# A helical minibinder against Adaptation to cold protein J

A tyrosine, one residue from the end of the target sequence, stood out at this site on Adaptation to cold protein J from Shewanella oneidensis. Two helices of a 78-residue minibinder closed around it in the starting model. All structures and outcomes described here were predicted, and none came from a binding measurement.

Target sequence: MINHFSVLGIKPSAKEDDIKKAYRRLSNKYHPDKLLGASDEEKEQASQQLERVKKAYEVLSDPKLRNAFIRDFNNVIVTDPNSAMRELWDQFYP

Starting binder: SEEEIEEELEEAREEIKKRDFKIFKKYWGKAVEQYQKGNIQPGELSELAIEKILELVEERDEELREIRKELEKRYAAQ

Structure prediction before any mutation:
């Protein structure tokens, strides 16, 4: 399961303003205008990251979608703590 | 050389990662126990875990910056 909070580099307790700020920062970072002169591979990687950032923002900016995502995410933690520990580590420790 | 510095930093990063994982695993185990006792909610469990990991990453990055400074001094003295 893709952790949308980790894509934006924010905590699950982040407020709407923090989610918006993270989205703006990352979308600017991966924007095509920042990659003029980059290789085709670098541009493709940035495009993929930008799509992940946009998706994470769509889910986290809508209270209903965000709450459903949090509920599903927390349910995985509760039902398989050892797997959840490893997933959290891999997603948040780079 | 720059290559030697990057190699030593990668070794340090791997050793710090091993140390930090042991710290997180112990922290996680204690947090799960509190959840099982009903002292914290599932949302609190995930928040505590993520906060701990991000704290470890920040401390790692500070430690790696200091290691890099020392390596640059060492190689500049050669």
């Amino acid at each position: 399961m893709i952790n949308h909070f980790s894509v934006l580099g924010i905590k699950p307790s982040a407020k709407e303003d923090d989610i918006k700020k993270a989205y703006r920062r990352l979308s600017n970072k991966y924007h095509p205008d920042k990659l003029l002169g980059a290789s085709d591979e670098e541009k493709e990687q940035a495009s993929q990251q930008l799509e992940r950032v946009k998706k994470a923002y769509e889910v986290l900016s809508d209270p209903k979608l965000r709450n459903a995502f949090i509920r599903d995410f927390n349910n995985v933690i509760v039902t398989d703590p050892n797997s959840a520990m490893r997933e959290l580590w891999d997603q948040f420790y780079p | 050389s720059e290559e030697e510095i990057e190699e030593e930093l990668e070794e340090a990063r791997e050793e710090i990662k091993k140390r930090d994982f042991k710290i997180f695993k112990k922290y996680w185990g204690k947090a799960v126990e509190q959840y099982q006792k009903g002292n914290i909610q599932p949302g609190e469990l995930s928040e505590l875990a993520i906060e701990k990991i991000l704290e470890l990453v920040e401390e790692r990055d500070e430690e790696l910056r200091e290691i890099r400074k020392e390596l640059e001094k060492r190689y500049a003295a050669q």

That tyrosine, Y93, followed a target helix bearing M85, L88, W89 and F92. Target residues F73 to V78 and the K11 to S13 loop bordered this hydrophobic patch. Each mutant was built on and compared with the incumbent, the best design up to that point.

## Around target Y93 and N74

After K17W, the modelled interface was plausibly as stable as before. In binder helix 1, the lysine had rested against target Y93, and tryptophan also reached W89. Contacts elsewhere came and went, perhaps offsetting the extra aromatic surface, and the starting design remained the incumbent.

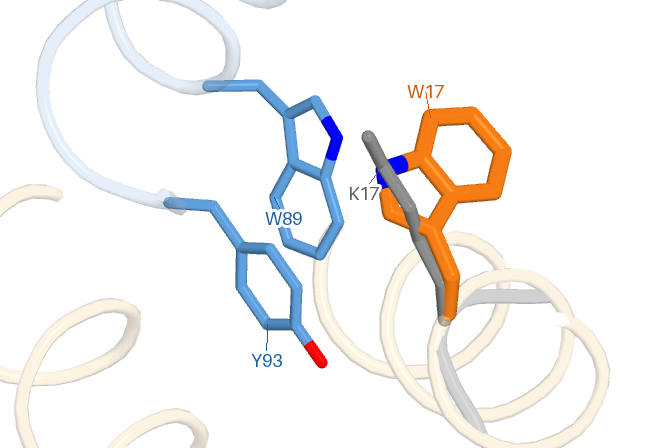
K17W is shown beside target W89 and Y93, with the old binder overlaid on the new pose, the old side chain gray, the new one orange and target residues blue. Each close-up shows one of several predicted models, with close polar atoms joined by dashes; the discussion ignores those that don't recur across predictions.

Carrying S46A, the binder was predicted to attach about as firmly. This helix 2 position kept its contact with target F73 but lost its hydrogen bond to N74, suggesting that the bond contributed little overall. Serine stayed.

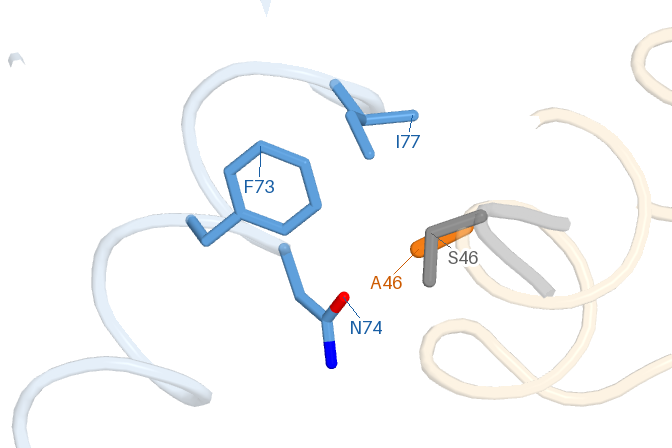
S46A is shown with target F73, N74 and I77.

Computed binding under S46K was essentially preserved. Lysine left target F73 and N74 to lie against L88, while binder W28 lost contact with target I77 and P81. The position seemed to tolerate both short and long side chains, and the incumbent stood.

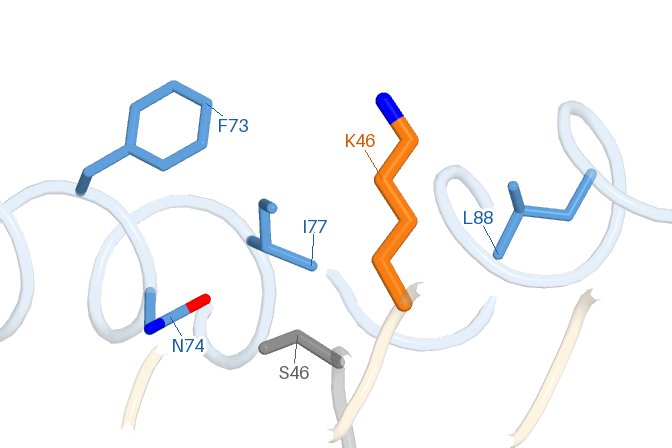
S46K appears among target F73, N74, I77 and L88.

The K17N+A49R mutant had lower predicted affinity and was dropped. Binder K17 had leaned on target Y93, and A49 in helix 2 had grazed target L88. The mutant could not be placed reliably. A large charged residue beside the hydrophobic patch may have been unwelcome, but neither substitution was tested alone.

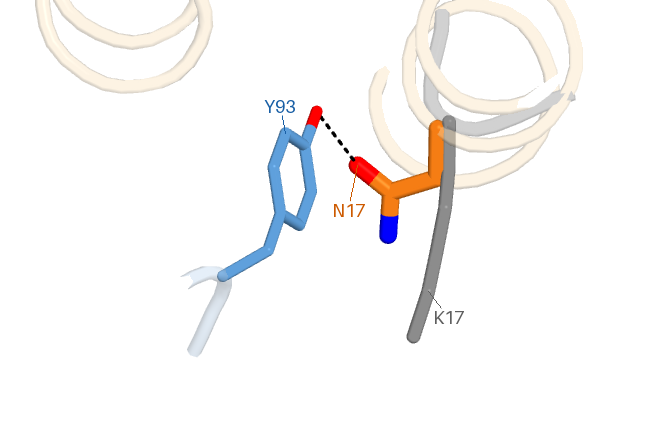
K17N is shown near target Y93, with the old binder overlaid on the new pose.

The interface after I16W+I53V was modelled as slightly less stable, and the pair was set aside. Binder I16 in helix 1 had only brushed target Y93, whereas I53 in helix 2 had nestled among target L88, W89, F92 and Y93. Valine may have underfilled that space, or tryptophan added awkward bulk; without a dependable pose, both remained guesses.

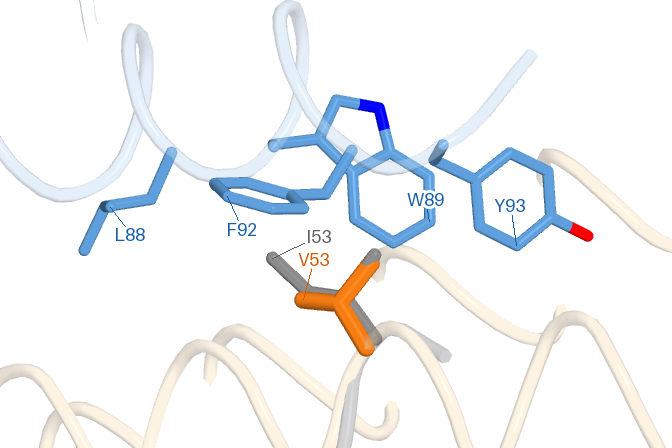
I53V is shown with target L88, W89, F92 and Y93.

With G43D, the binder was expected to hold more firmly, and this mutant became the incumbent. Near the start of helix 2, aspartate scarcely reached target N74, much like glycine, so direct contact did not explain the gain. Nearby, binder E47 traded its contact with target P12 for a salt bridge to K11 and a hydrogen bond to S13. Aspartate often stabilizes the beginning of a helix and may have helped position that glutamate.

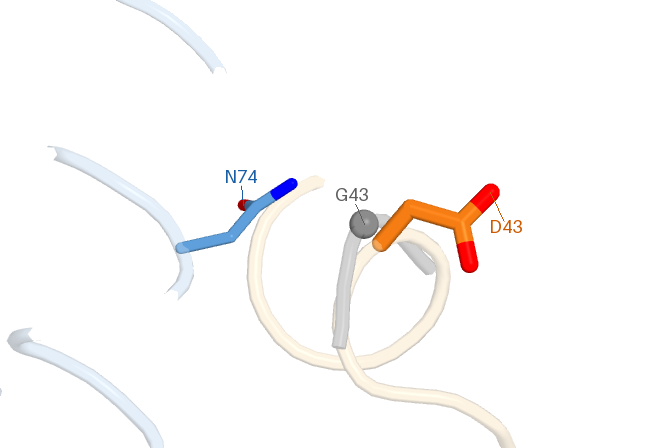
G43D appears next to target N74.

## The target surface from N74 to W89

Predicted binding under V32Y+D43S was about the same, so the incumbent kept V32 and D43. In helix 1, tyrosine lay against target P81 as valine had, and serine at binder position 43 remained at the fringe of target N74. Binder W28 lost its hydrogen bond to the target P81 backbone, while binder P42 gained contact with target N74.

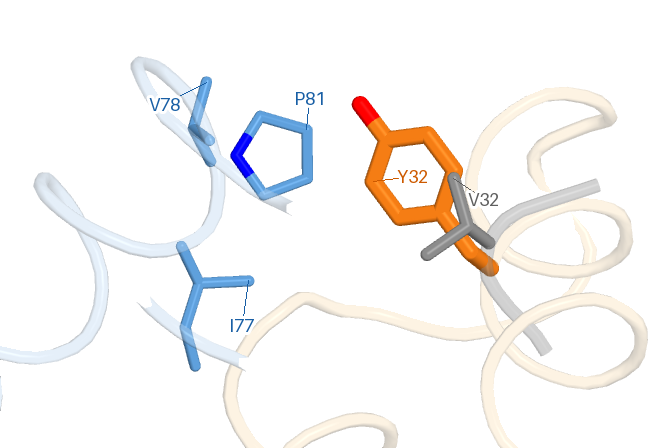
V32Y is shown with target I77, V78 and P81.

F24Q+K25L, both in helix 1, decreased the computed affinity and was discarded. Glutamine still touched target M85 and W89, but offered a polar amide where an aromatic ring had met these nonpolar groups. Leucine only skimmed target N82 and M85, whereas lysine had lain along M85. Either substitution could have weakened the hydrophobic packing.

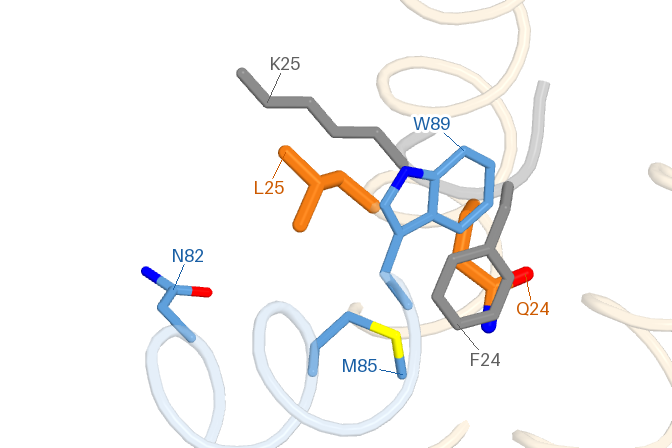
F24Q and K25L appear with target N82, M85 and W89.

After P42A+E51G, the modelled interface was plausibly more stable, and both helix 2 substitutions joined the incumbent. Alanine contacted target N74, where proline had contacted V78. Glycine gave up nearly all of the glutamate's contact with target K11. The helix may have settled more comfortably, but the contacts did not reveal which substitution helped.

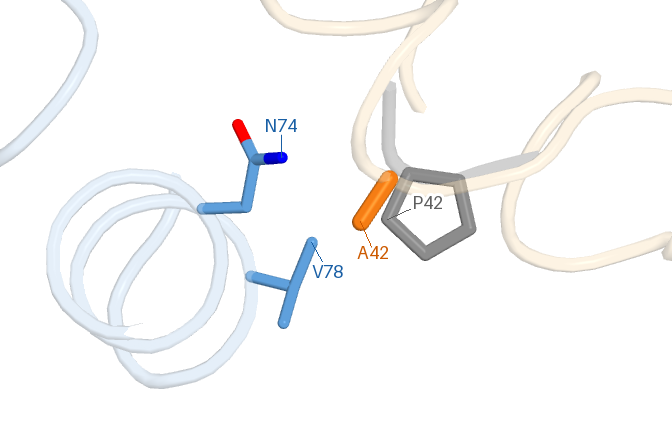
P42A is shown with target N74 and V78.

## The target's K11 loop and hydrophobic patch

Carrying K17N+G51E, the binder was predicted to attach far less firmly, and the incumbent stayed. Asparagine kept contact with target Y93 and added a hydrogen bond, while the restored glutamate formed a salt bridge with target K11. However, binder F21, V32 and A42 lost their respective contacts with target M85, P81 and N74. Attractive polar bonds may thus have come at the price of the wider fit.

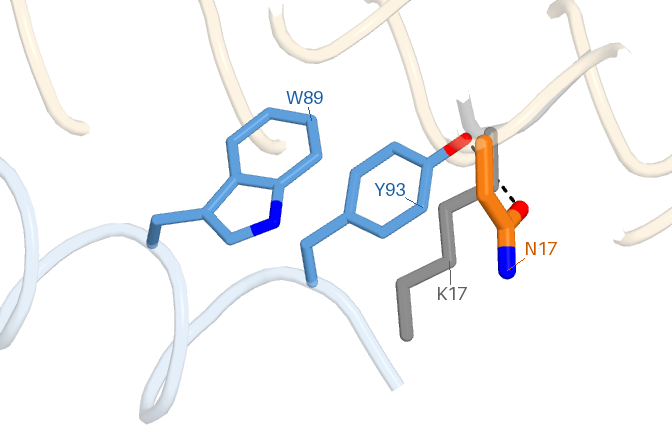
K17N appears beside target W89 and Y93.

Modelled binding under W28V+I50Y was severely impaired, and the mutant was rejected. In helix 1, W28 had spanned target P81, A84, M85 and L88 and hydrogen-bonded to the P81 backbone; valine reached only M85. In helix 2, tyrosine kept the isoleucine's contacts with target P12, L88 and F92, but exchanged K11 and F73 for N3 and S6, hydrogen-bonding to N3. Losing the broad indole ring was a plausible cause, although the bulkier tyrosine could also have contributed.

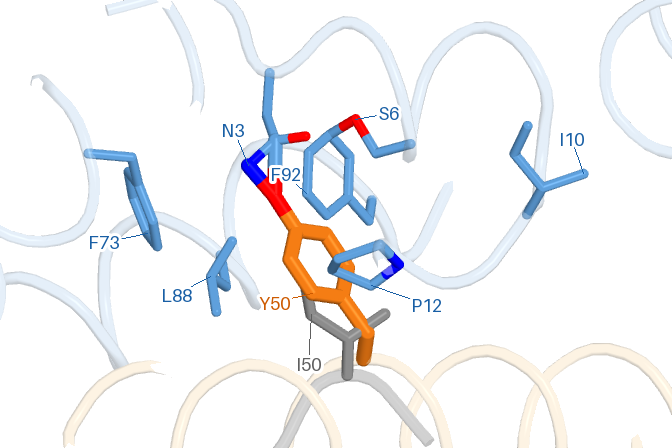
I50Y is shown among target N3, S6, I10, P12, F73, L88 and F92.

## Binder helix 2 and the target's tail

The L56V substitution slightly increased predicted affinity and was carried forward. Leucine in helix 2 had made only glancing contact with target W89 and Y93, whereas valine sat against Y93. Its shorter, branched shape apparently suited the space beside the ring.

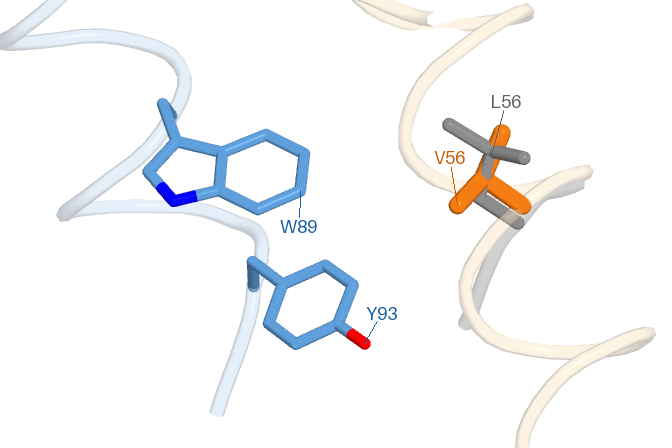
L56V appears with target W89 and Y93.

The interface after G51E+R60E was computed to be far less stable, and neither substitution was kept. Binder E51 again formed a salt bridge with target K11. Binder R60 had lain against target Y93 and P94 and hydrogen-bonded to the P94 backbone; glutamate touched and bonded only to Y93. Binder D20 also lost its hold on target W89 and Y93, possibly because another negative charge had arrived nearby.

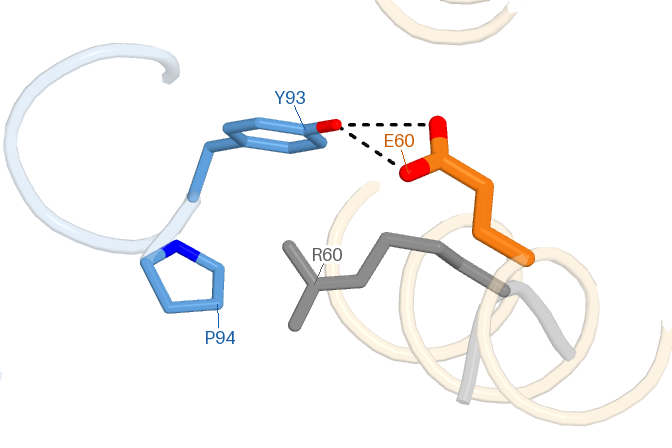
R60E is shown with target Y93 and P94.

With Y35K+I50G, the binder was expected to hold far less firmly, leaving the incumbent in place. Binder Y35 in helix 1 had covered target V78, and I50 had bridged target K11 and P12 to F73, L88 and F92. No trustworthy pose emerged. Glycine would remove that bridge and could loosen the helix, though its effect was not separable from the lysine's.

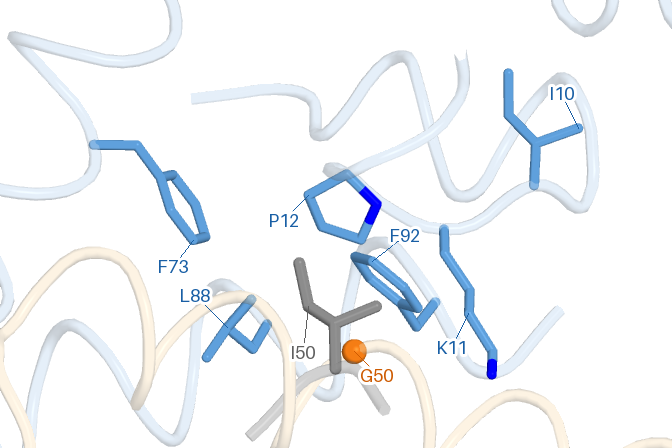
I50G appears among target I10, K11, P12, F73, L88 and F92.

Predicted binding under R60M was greatly impaired, so arginine stayed. The mutant's placement was too uncertain to yield contacts. Methionine is also long, but lacks the positive charge and cannot donate arginine's hydrogen bond to the target P94 backbone. Because this substitution stood alone, it suggested that those polar features mattered.

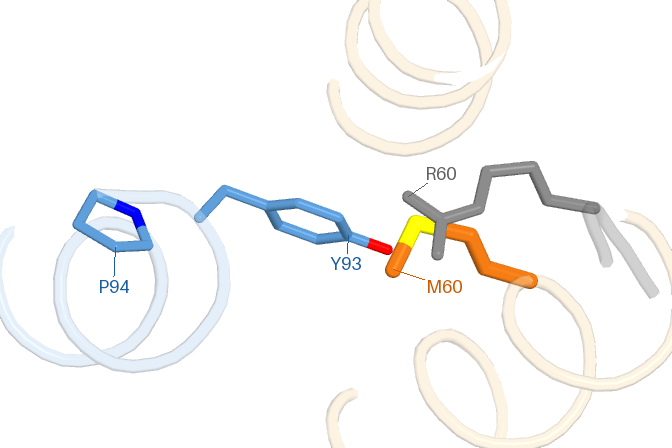
R60M is shown beside target Y93 and P94.

## The whole interface

The best design combined P42A+G43D+E51G+L56V. It was predicted to bind far better than the starting design, with moderate confidence in the modelled interface.

Final binder: SEEEIEEELEEAREEIKKRDFKIFKKYWGKAVEQYQKGNIQADELSELAIGKILEVVEERDEELREIRKELEKRYAAQ

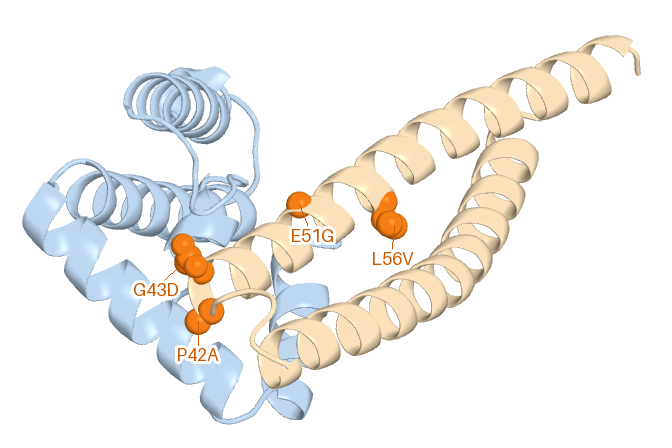
The final complex is shown with the target pale blue, the binder pale orange and side chains that differ from the start as orange spheres.

The predictions favored a broad hydrophobic binder face: aromatic F21, F24 and W28 over the target's P81 to W89 stretch, aliphatic I50 and I53 against target L88 and F92, and compact V56 and V57 beside target Y93. Polar groups framed it, with binder D20 bonding to target Y93, E47 to target K11 and S13, and R60 to the target P94 backbone. Aspartate at binder position 43 was favored over glycine, as was A42 with G51 over the original pair, while position 46 was permissive.

The predictions argued most directly against replacing binder R60. They also disfavored mutants that shrank W28 or I50, made F24 polar, placed arginine at 49 or asparagine at 17, or restored glutamate at 51, although each of these warnings came from paired substitutions. Overall, they favored keeping the hydrophobic face and its arginine anchor intact while making small adjustments at the edges.